# Substitutions in a minibinder against Kutzneria ClpS

A helical tyrosine is the most distinctive residue of this site on ClpS, the ATP-dependent Clp protease adaptor protein from Kutzneria. Several side chains of the 76-residue starting minibinder gathered around its ring. All structures and binding outcomes here were computed, not measured.

Target sequence: MKQWQVVVHDDAVNFYAVVVDVLNRVGGLSYDNAIEAAKRIQETGMVAISSTSQHAAELTAVRLRGYGLDATIAWSKS

Starting binder: SEEEIRQERLLNFAFRFIVQVIKDEPGLSEAEVSKKALKKLRENYPEFKNVSEEEFAKIAKEDMKNEAKIIKHDLQ

Backbone model:
Amino acid sequence: MKQWQVVVHDDAVNFYAVVVDVLNRVGGLSYDNAIEAAKRIQETGMVAISSTSQHAAELTAVRLRGYGLDATIAWSKS
Amino acid sequence: SEEEIRQERLLNFAFRFIVQVIKDEPGLSEAEVSKKALKKLRENYPEFKNVSEEEFAKIAKEDMKNEAKIIKHDLQ
């Protein structure tokens, strides 16, 4: 099944704890899911977070970029 | 609202500077971390120049607790 996703990429700027905090506060992830997502970024270079629509994904990506994360959107299979 | 956005920005940037100070100078007390991080916040984001030391100390206390929790979870 295809869905819109927010894709957060690894970067050399942000500390791990900062990535977790931004994903929790801005990315809408629970504390535990934000930690898991940040770990996945470290392990594989990126994480994909499902979104309900293109507009929702775009808004989240813009907000995450506003706090220094490298975020894009994608239309992909889950 | 504008006030909610300002608060979100404050909390996000405060955490970033709290983490930065902890990483740069391991072993500082909570009060020392708070003071140094507030200085960085005011220098980089003039919109927060009037955040008091007392107000920021409350944020720093929670931020340091959260940073410790995140780091502990990562080690597991």
């Amino acid at each position: 099944m295809k869905q819109w996703q927010v894709v957060v990429h690894d970067d050399a700027v942000n500390f791990y704890a900062v990535v977790v905090d931004v994903l929790n506060r801005v990315g809408g992830l629970s504390y535990d899911n934000a930690i898991e997502a940040a770990k996945r970024i470290q392990e594989t270079g990126m994480v994909a977070i499902s979104s309900t629509s293109q507009h929702a994904a775009e808004l989240t990506a813009v907000r995450l970029r506003g706090y220094g994360l490298d975020a894009t959107i994608a239309w992909s299979k889950s | 609202s504008e006030e909610e956005i300002r608060q979100e920005r404050l909390l996000n940037f405060a955490f970033r500077f709290i983490v930065q100070v902890i990483k740069d100078e391991p072993g500082l007390s909570e009060a020392e971390v708070s003071k140094k991080a507030l200085k960085k916040l005011r220098e980089n984001y003039p919109e927060f120049k009037n955040v008091s030391e007392e107000e920021f100390a409350k944020i720093a206390k929670e931020d340091m607790k959260n940073e410790a929790k995140i780091i502990k979870h990562d080690l597991q």

That tyrosine, the target's Y67, faced the binder's first helix, which also reached target residues F15, A17, V18, D21, R25 and R63. The binder's third helix lay against the target's Y16, V20, Y31 and I35. Substitutions always refer to the binder, and each step was compared with the parent, meaning the best design up to that point.

## Step 1: E8W

Here's what E8W did to this binder: it sharply lowered predicted affinity. In the parent's first helix, E8 formed a salt bridge with the target's R63, and both hydrogen-bonded to and rested against its Y67. Tryptophan offers a large ring but no negative charge, which may have been the problem. The variant could not be placed reliably on the target.

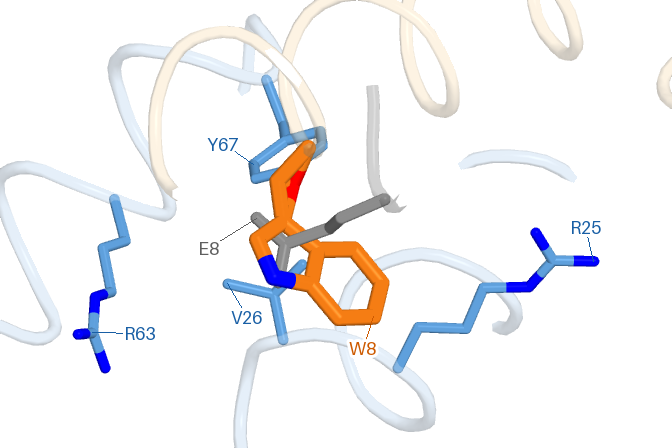
E8W near target R25, V26, R63 and Y67, with the old side chain in gray, the new one in orange and target residues in blue. These views use one predicted model apiece and draw its polar contacts as dashes; the text counts only contacts that most of the models share.

## Step 2: H73L

What H73L did to modelled binding was weaken it greatly. H73, in the third helix, had touched the target's I35 and shared a backbone-mediated hydrogen bond with its K39. Leucine might seem a natural partner for isoleucine, but no dependable complex emerged. Perhaps this spot needed histidine's flat, polar ring.

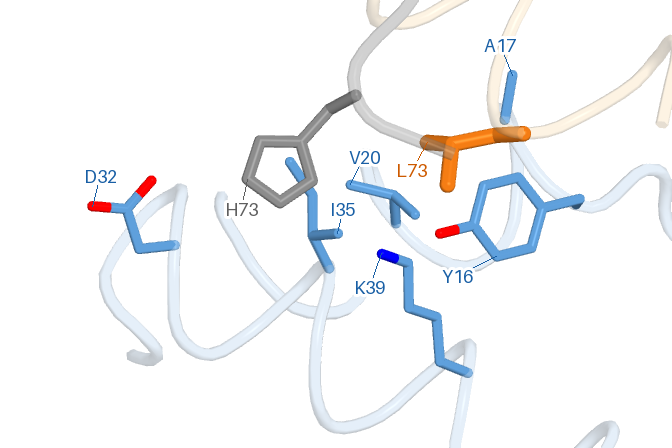
H73L overlaid on the parent's pose, near target Y16, I35 and K39.

## Step 3: I70V

The predicted interaction between the target and the I70V variant suffered badly. I70 in the third helix sat among the target's Y16, A17, V20 and Y31, a largely hydrophobic patch. Valine is one carbon shorter and may have underfilled it, though the variant's placement was too uncertain to tell.

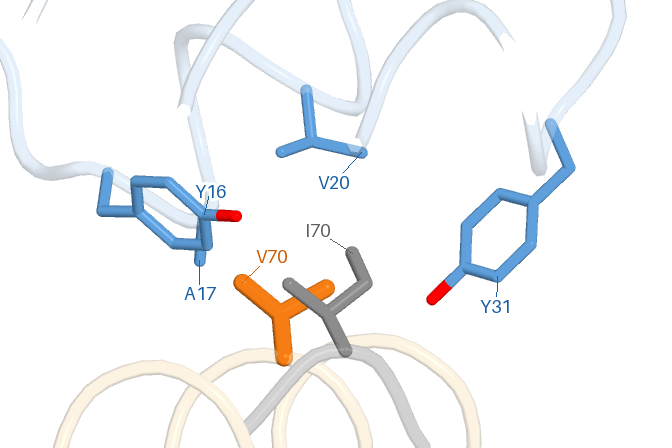
I70V with target Y16, A17, V20 and Y31.

## Step 4: V19I

V19I substantially weakened computed affinity for the target. V19, in the first helix, had leaned on the target's F15 and V18. Isoleucine kept those neighbors and also reached the target's A17. The contacts don't explain the loss, a reminder that touching more of the target need not mean fitting it better.

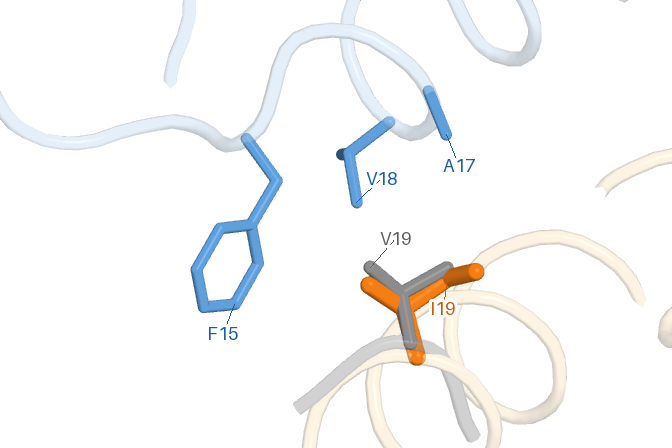
V19I with target F15, A17 and V18.

## Step 5: R9F+Q76N

Versus the parent, R9F+Q76N was predicted to be a far weaker binder. R9 in the first helix had lain against the target's Y67, while Q76, at the binder's C-terminus, had no consistent partner. The variant lacked a well-defined binding position. R9F is the likelier cause given its location, but the two changes were not separated.

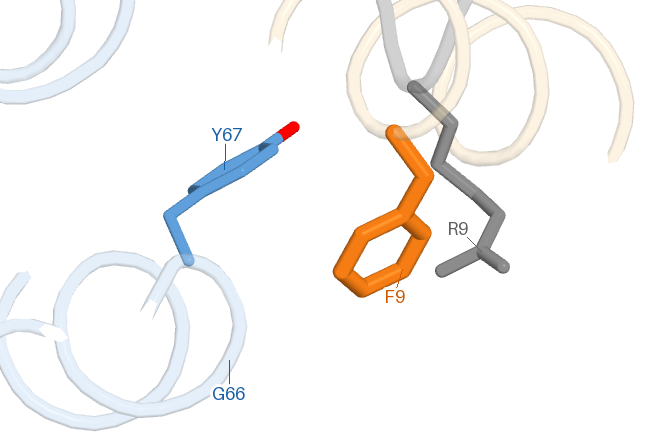
R9F with target G66 and Y67.

## Step 6: N12F+I70L

N12F+I70L came out as strongly affinity-reducing in the prediction. N12 in the first helix had touched the target's Y67, and phenylalanine added the target's V22. Leucine at 70 gave up the target's Y16 for I35 while keeping A17, V20 and Y31.

Elsewhere, binder F13 left target Y67, binder R16 lost its hydrogen bond to that tyrosine's backbone, and binder D63 lost its salt bridge with target R25. This suggests that the new shapes shifted the helices, although either substitution could have been responsible.

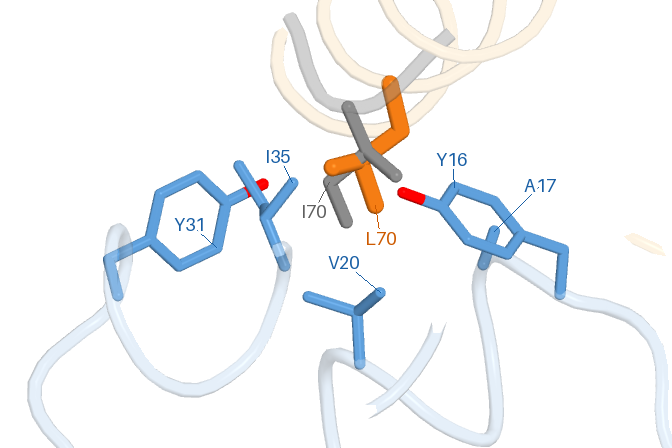
I70L with target Y16, A17, V20, Y31 and I35.

## Step 7: E8K+R9K

E8K+R9K lowered predicted affinity by a wide margin. Lysine at 8 put a positive charge where glutamate had paired with the target's R63. Lysine at 9 kept the charge but removed arginine's flat guanidinium group from beside the target's Y67. Repulsion is a plausible explanation, but the model settled on no clear arrangement, and neither change was tested alone.

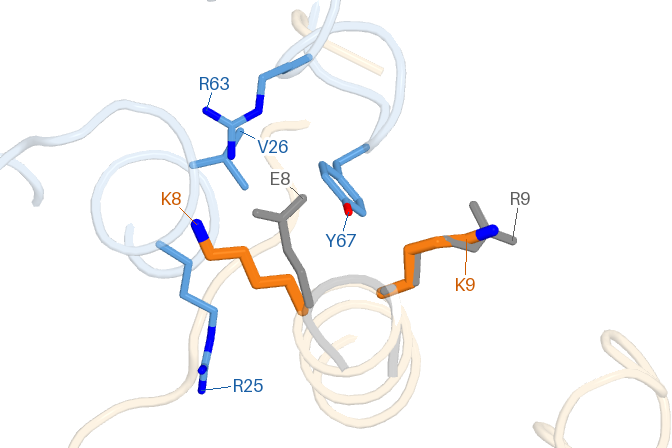
E8K+R9K overlaid on the parent's pose, near target R25, V26, R63 and Y67.

## Step 8: L11Q+D74L

The effect of L11Q+D74L on computed binding was a large weakening. L11 in the first helix had rested on the target's R25, and D74 in the third on its Y16. One position became polar and the other greasy, and the variant had no trustworthy docking position. The loss can't be assigned to either change.

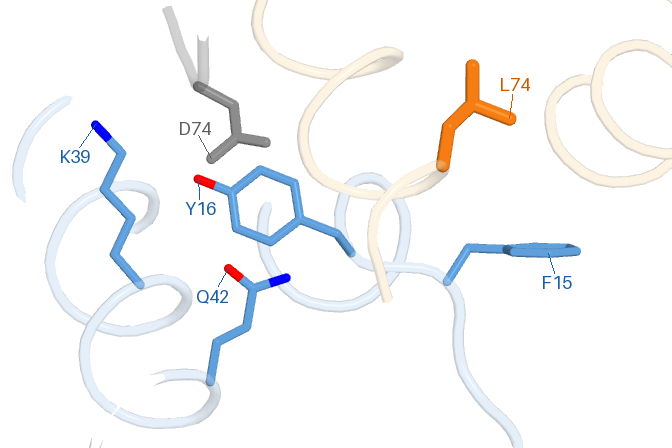
D74L overlaid on the parent's pose, near target F15, Y16, K39 and Q42.

## Step 9: F15Y

The modelled interaction suffered heavily with F15Y. The binder's F15, in the first helix, had covered the target's A17, V18 and D21. Tyrosine only adds a hydroxyl, yet the complex became uncertain. The site may have had no room for that group, or no way to replace the water it would shed.

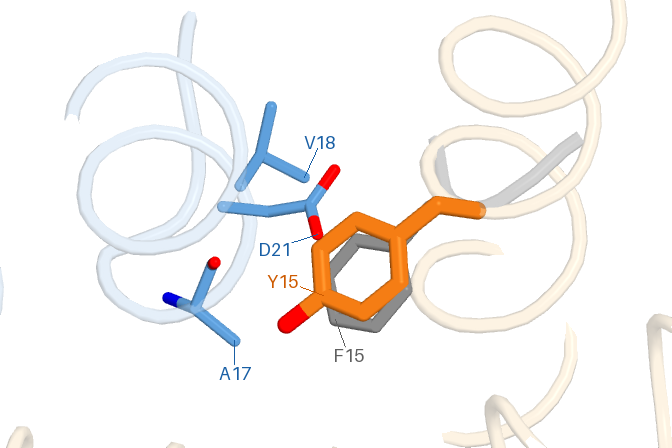
F15Y overlaid on the parent's pose, near target A17, V18 and D21.

## Step 10: F15N

F15N left the binder with much weaker predicted affinity. A small amide replaced the ring that had covered the target's A17, V18 and D21, and no convincing bound structure resulted. Together with F15Y, this suggests that the position favored a sizeable, wholly nonpolar side chain.

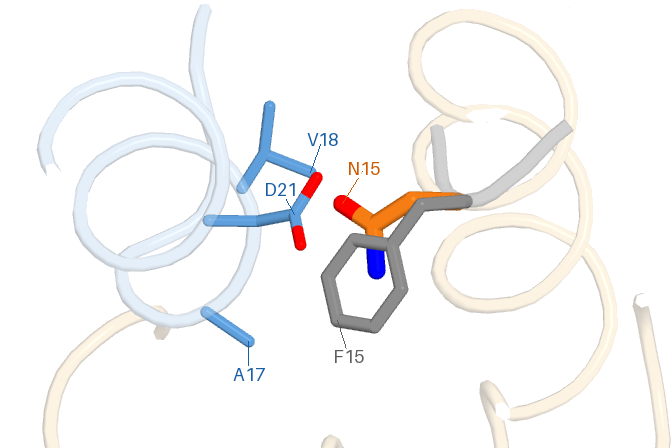
F15N overlaid on the parent's pose, near target A17, V18 and D21.

## Step 11: R9W

Compared with the parent, R9W was expected to bind far more weakly. Tryptophan could in principle have stacked on the target's Y67 in arginine's place, but the variant's position was unresolved. Arginine's flexible, charged side chain may have suited this spot better than a rigid ring.

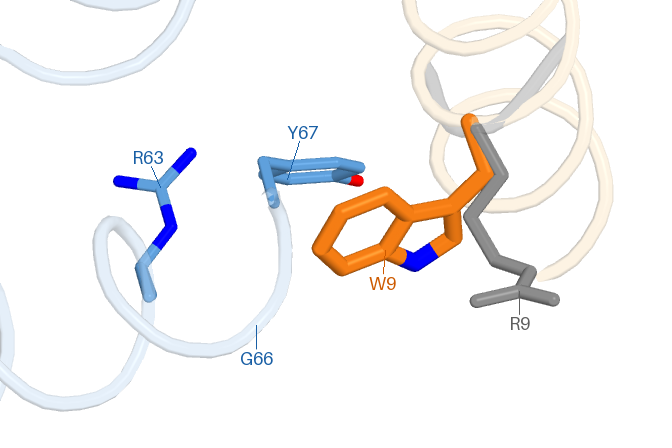
R9W overlaid on the parent's pose, near target R63, G66 and Y67.

## Step 12: E8V

The prediction marked E8V as strongly affinity-reducing. Valine can reproduce neither glutamate's salt bridge with the target's R63 nor its hydrogen bond to the target's Y67. No reliable complex was found. Since a small hydrophobic residue fared as poorly as tryptophan, bulk alone seems an unlikely explanation.

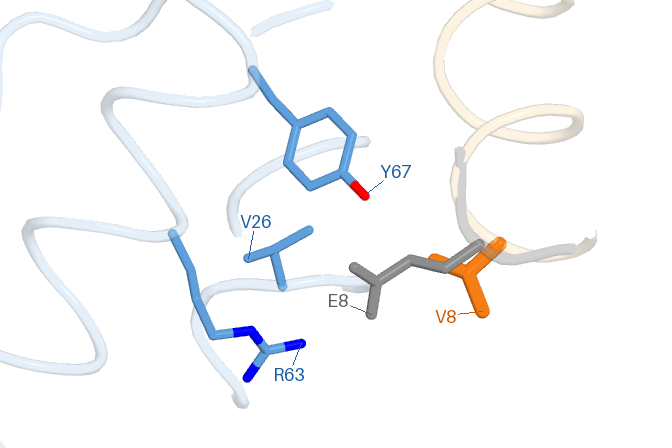
E8V overlaid on the parent's pose, near target V26, R63 and Y67.

## Step 13: R9E+I70L

Here's what R9E+I70L did: it cut predicted affinity steeply. It reversed the charge beside the target's Y67 and moved the branch point of the side chain facing the target's Y16, A17, V20 and Y31. The binder's placement was again doubtful. Both variants containing I70L had fared poorly, but each carried another substitution, so leucine's own effect remained unknown.

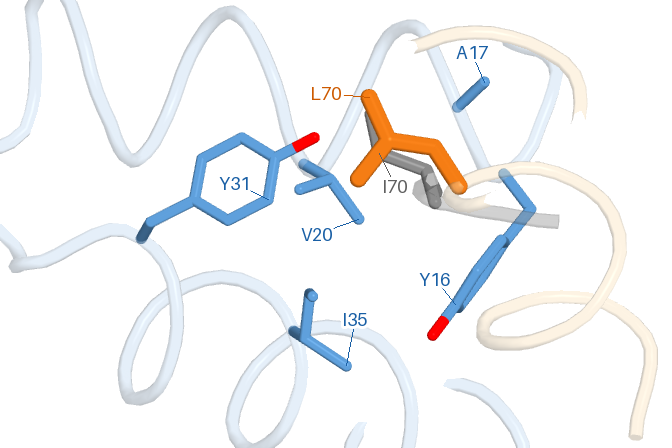
I70L overlaid on the parent's pose, near target Y16, A17, V20, Y31 and I35.

## Step 14: N12Q

What N12Q did to predicted binding was weaken it. Glutamine kept asparagine's contact with the target's Y67 and, being one methylene longer, also reached the target's R25. That extra reach brought no benefit. A longer, more flexible polar chain may have been costly to confine there, but the contacts alone don't settle it.

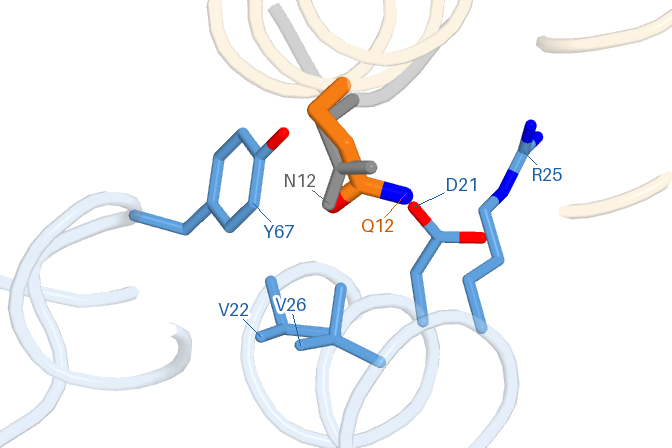
N12Q with target D21, V22, R25, V26 and Y67.

## Step 15: E8G

The computed interaction between the target and the E8G variant suffered severely. Glycine removed the side chain that had engaged the target's R63 and Y67, and it also tends to destabilize helices. No clear binding mode remained. Every replacement at position 8 had removed the carboxylate, making its loss the simplest shared explanation.

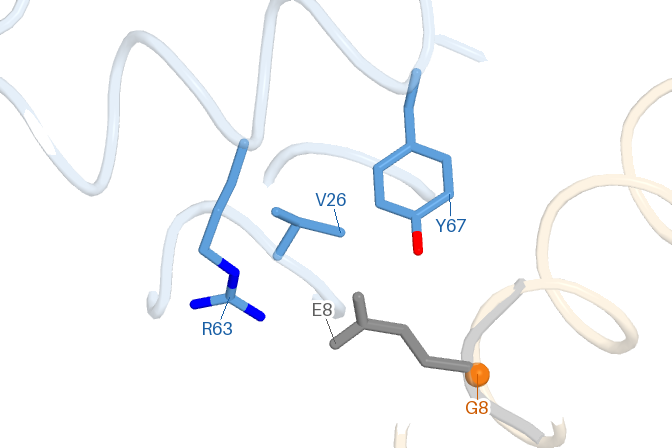
E8G overlaid on the parent's pose, near target V26, R63 and Y67.

## Step 16: A57S+E67N

A57S+E67N improved predicted affinity for the target. Both positions lie in the third helix. Position 57 had no lasting target contact before or after. The binder's E67 had only grazed the target's A17, whereas asparagine hydrogen-bonded to the target's Y31. That neutral amide is a plausible source of the gain, though A57S may have contributed indirectly.

The surrounding contacts also shifted. Binder R16 gained target V18, binder I70 gained target I35, and binder H73 moved from target I35 to Y16. Binder F13 and V19 lost touch with target Y67 and V18, respectively. Both substitutions were carried forward in the new parent.

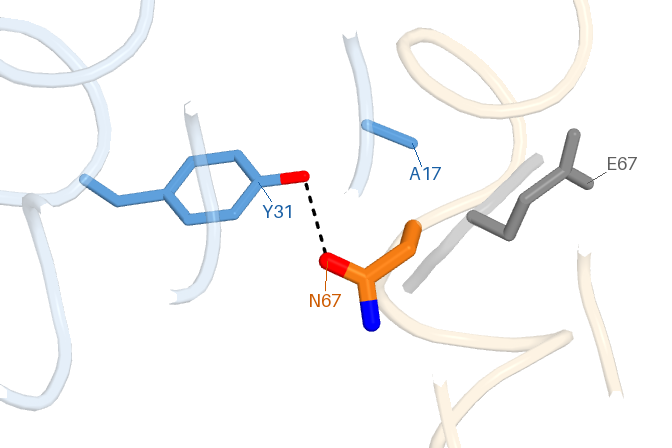
E67N with target A17 and Y31.

## Step 17: V19M+I70W

Versus the new parent, V19M+I70W was a much weaker binder in the model. V19 had rested on the target's F15, and I70 among its Y16, A17, V20, Y31 and I35. Both replacements were larger, and the variant could not be positioned with confidence. Crowding is a reasonable guess, without saying which position caused it.

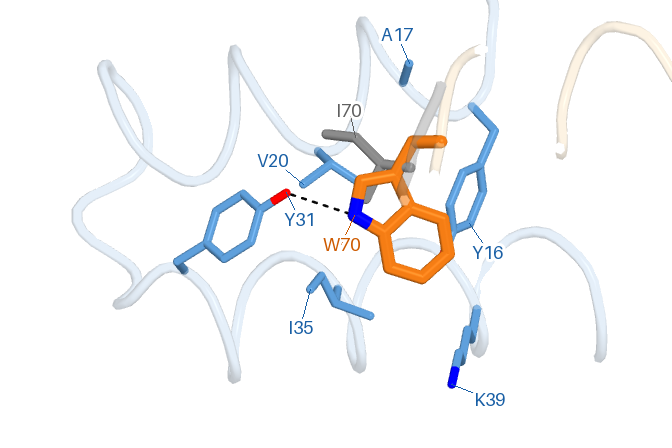
I70W with target Y16, A17, V20, Y31, I35 and K39.

## Step 18: N12V

The prediction marked N12V as strongly affinity-enhancing. Where asparagine had touched the target's Y67, valine lay against both Y67 and R25. Binder F13 regained target Y67, while the binder's F15 lost target V18 and its R16 lost a hydrogen bond to target N14.

Glutamine had reached the same partners on the earlier parent and done worse, so the nature of the side chain probably mattered. Compact, nonpolar valine could sit against the tyrosine ring and the arginine's hydrocarbon stem without burying an amide. N12V joined the parent.

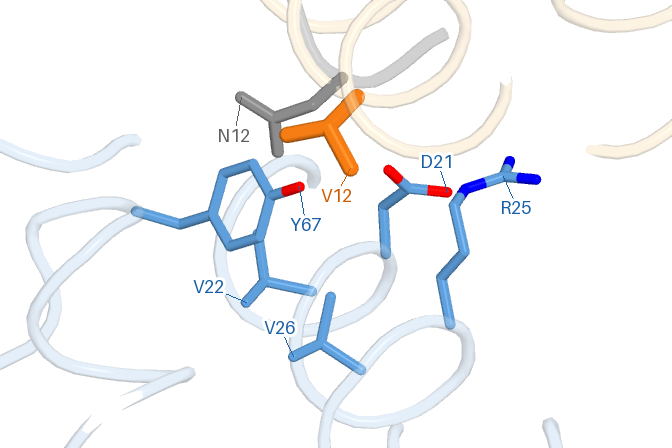
N12V with target D21, V22, R25, V26 and Y67.

## Step 19: F15V+H73S

F15V+H73S lowered predicted affinity considerably. Valine at binder position 15 kept the target's A17 and D21 and picked up its V18, although with a much smaller side chain than phenylalanine. H73 had rested on the target's Y16 and hydrogen-bonded to its Q42, while serine held on to nothing. Binder V19 also lost its contact with target A17. Removing either ring could explain the drop.

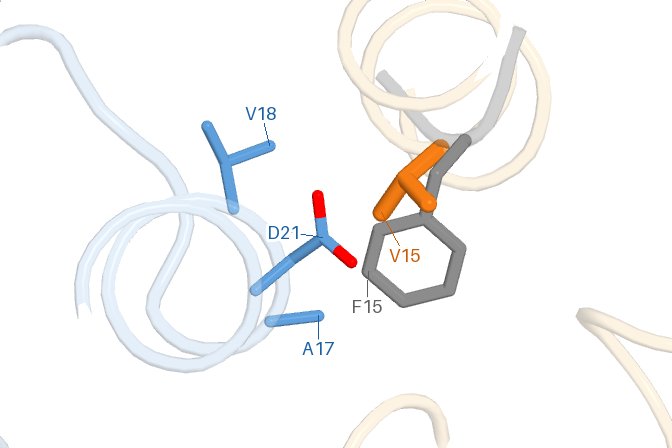
F15V with target A17, V18 and D21.

## The resulting design

The best design overall was the one from step 18, carrying N12V+A57S+E67N. It was predicted to bind far better than the starting binder, with a confidently modelled interface.

Final binder: SEEEIRQERLLVFAFRFIVQVIKDEPGLSEAEVSKKALKKLRENYPEFKNVSEEEFSKIAKEDMKNNAKIIKHDLQ

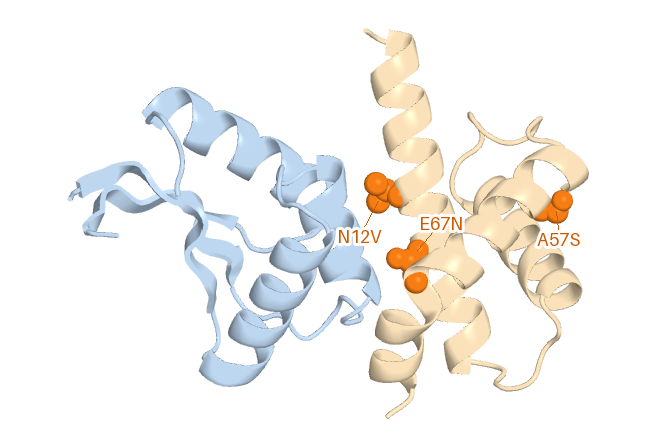
The whole final complex, with the target in pale blue, the binder in pale orange and the side chains that differ from the start as orange spheres.

## What this target wants from a binder

Around the target's Y67, the predictions favored glutamate at binder position 8, pairing with target R63 and hydrogen-bonding to the tyrosine. They favored arginine at 9 and compact, nonpolar valine at 12, which gave the clearest gain from a single substitution. Binder F13 and R16 completed this cluster but were never varied.

Further along the first helix, the predictions favored phenylalanine at 15 over the target's A17 and D21, and valine at 19 against the target's F15.

On the third helix, they favored isoleucine at 70 in the patch formed by target Y16, A17, V20, Y31 and I35, and histidine at 73 beside target Y16 and Q42. Asparagine at 67 supplied a hydrogen bond to target Y31, though it was only tested together with A57S. Binder D74 hydrogen-bonded to the backbone of target Y16 and A17 in the final model, but was never changed alone.

The predictions argued against removing the acid at 8, placing aromatic rings at 9, lengthening the amide at 12 or adding polarity at 15. Even a one-carbon change, up at 19 or down at 70, carried a large predicted cost, and additional contacts were no guarantee of better modelled binding.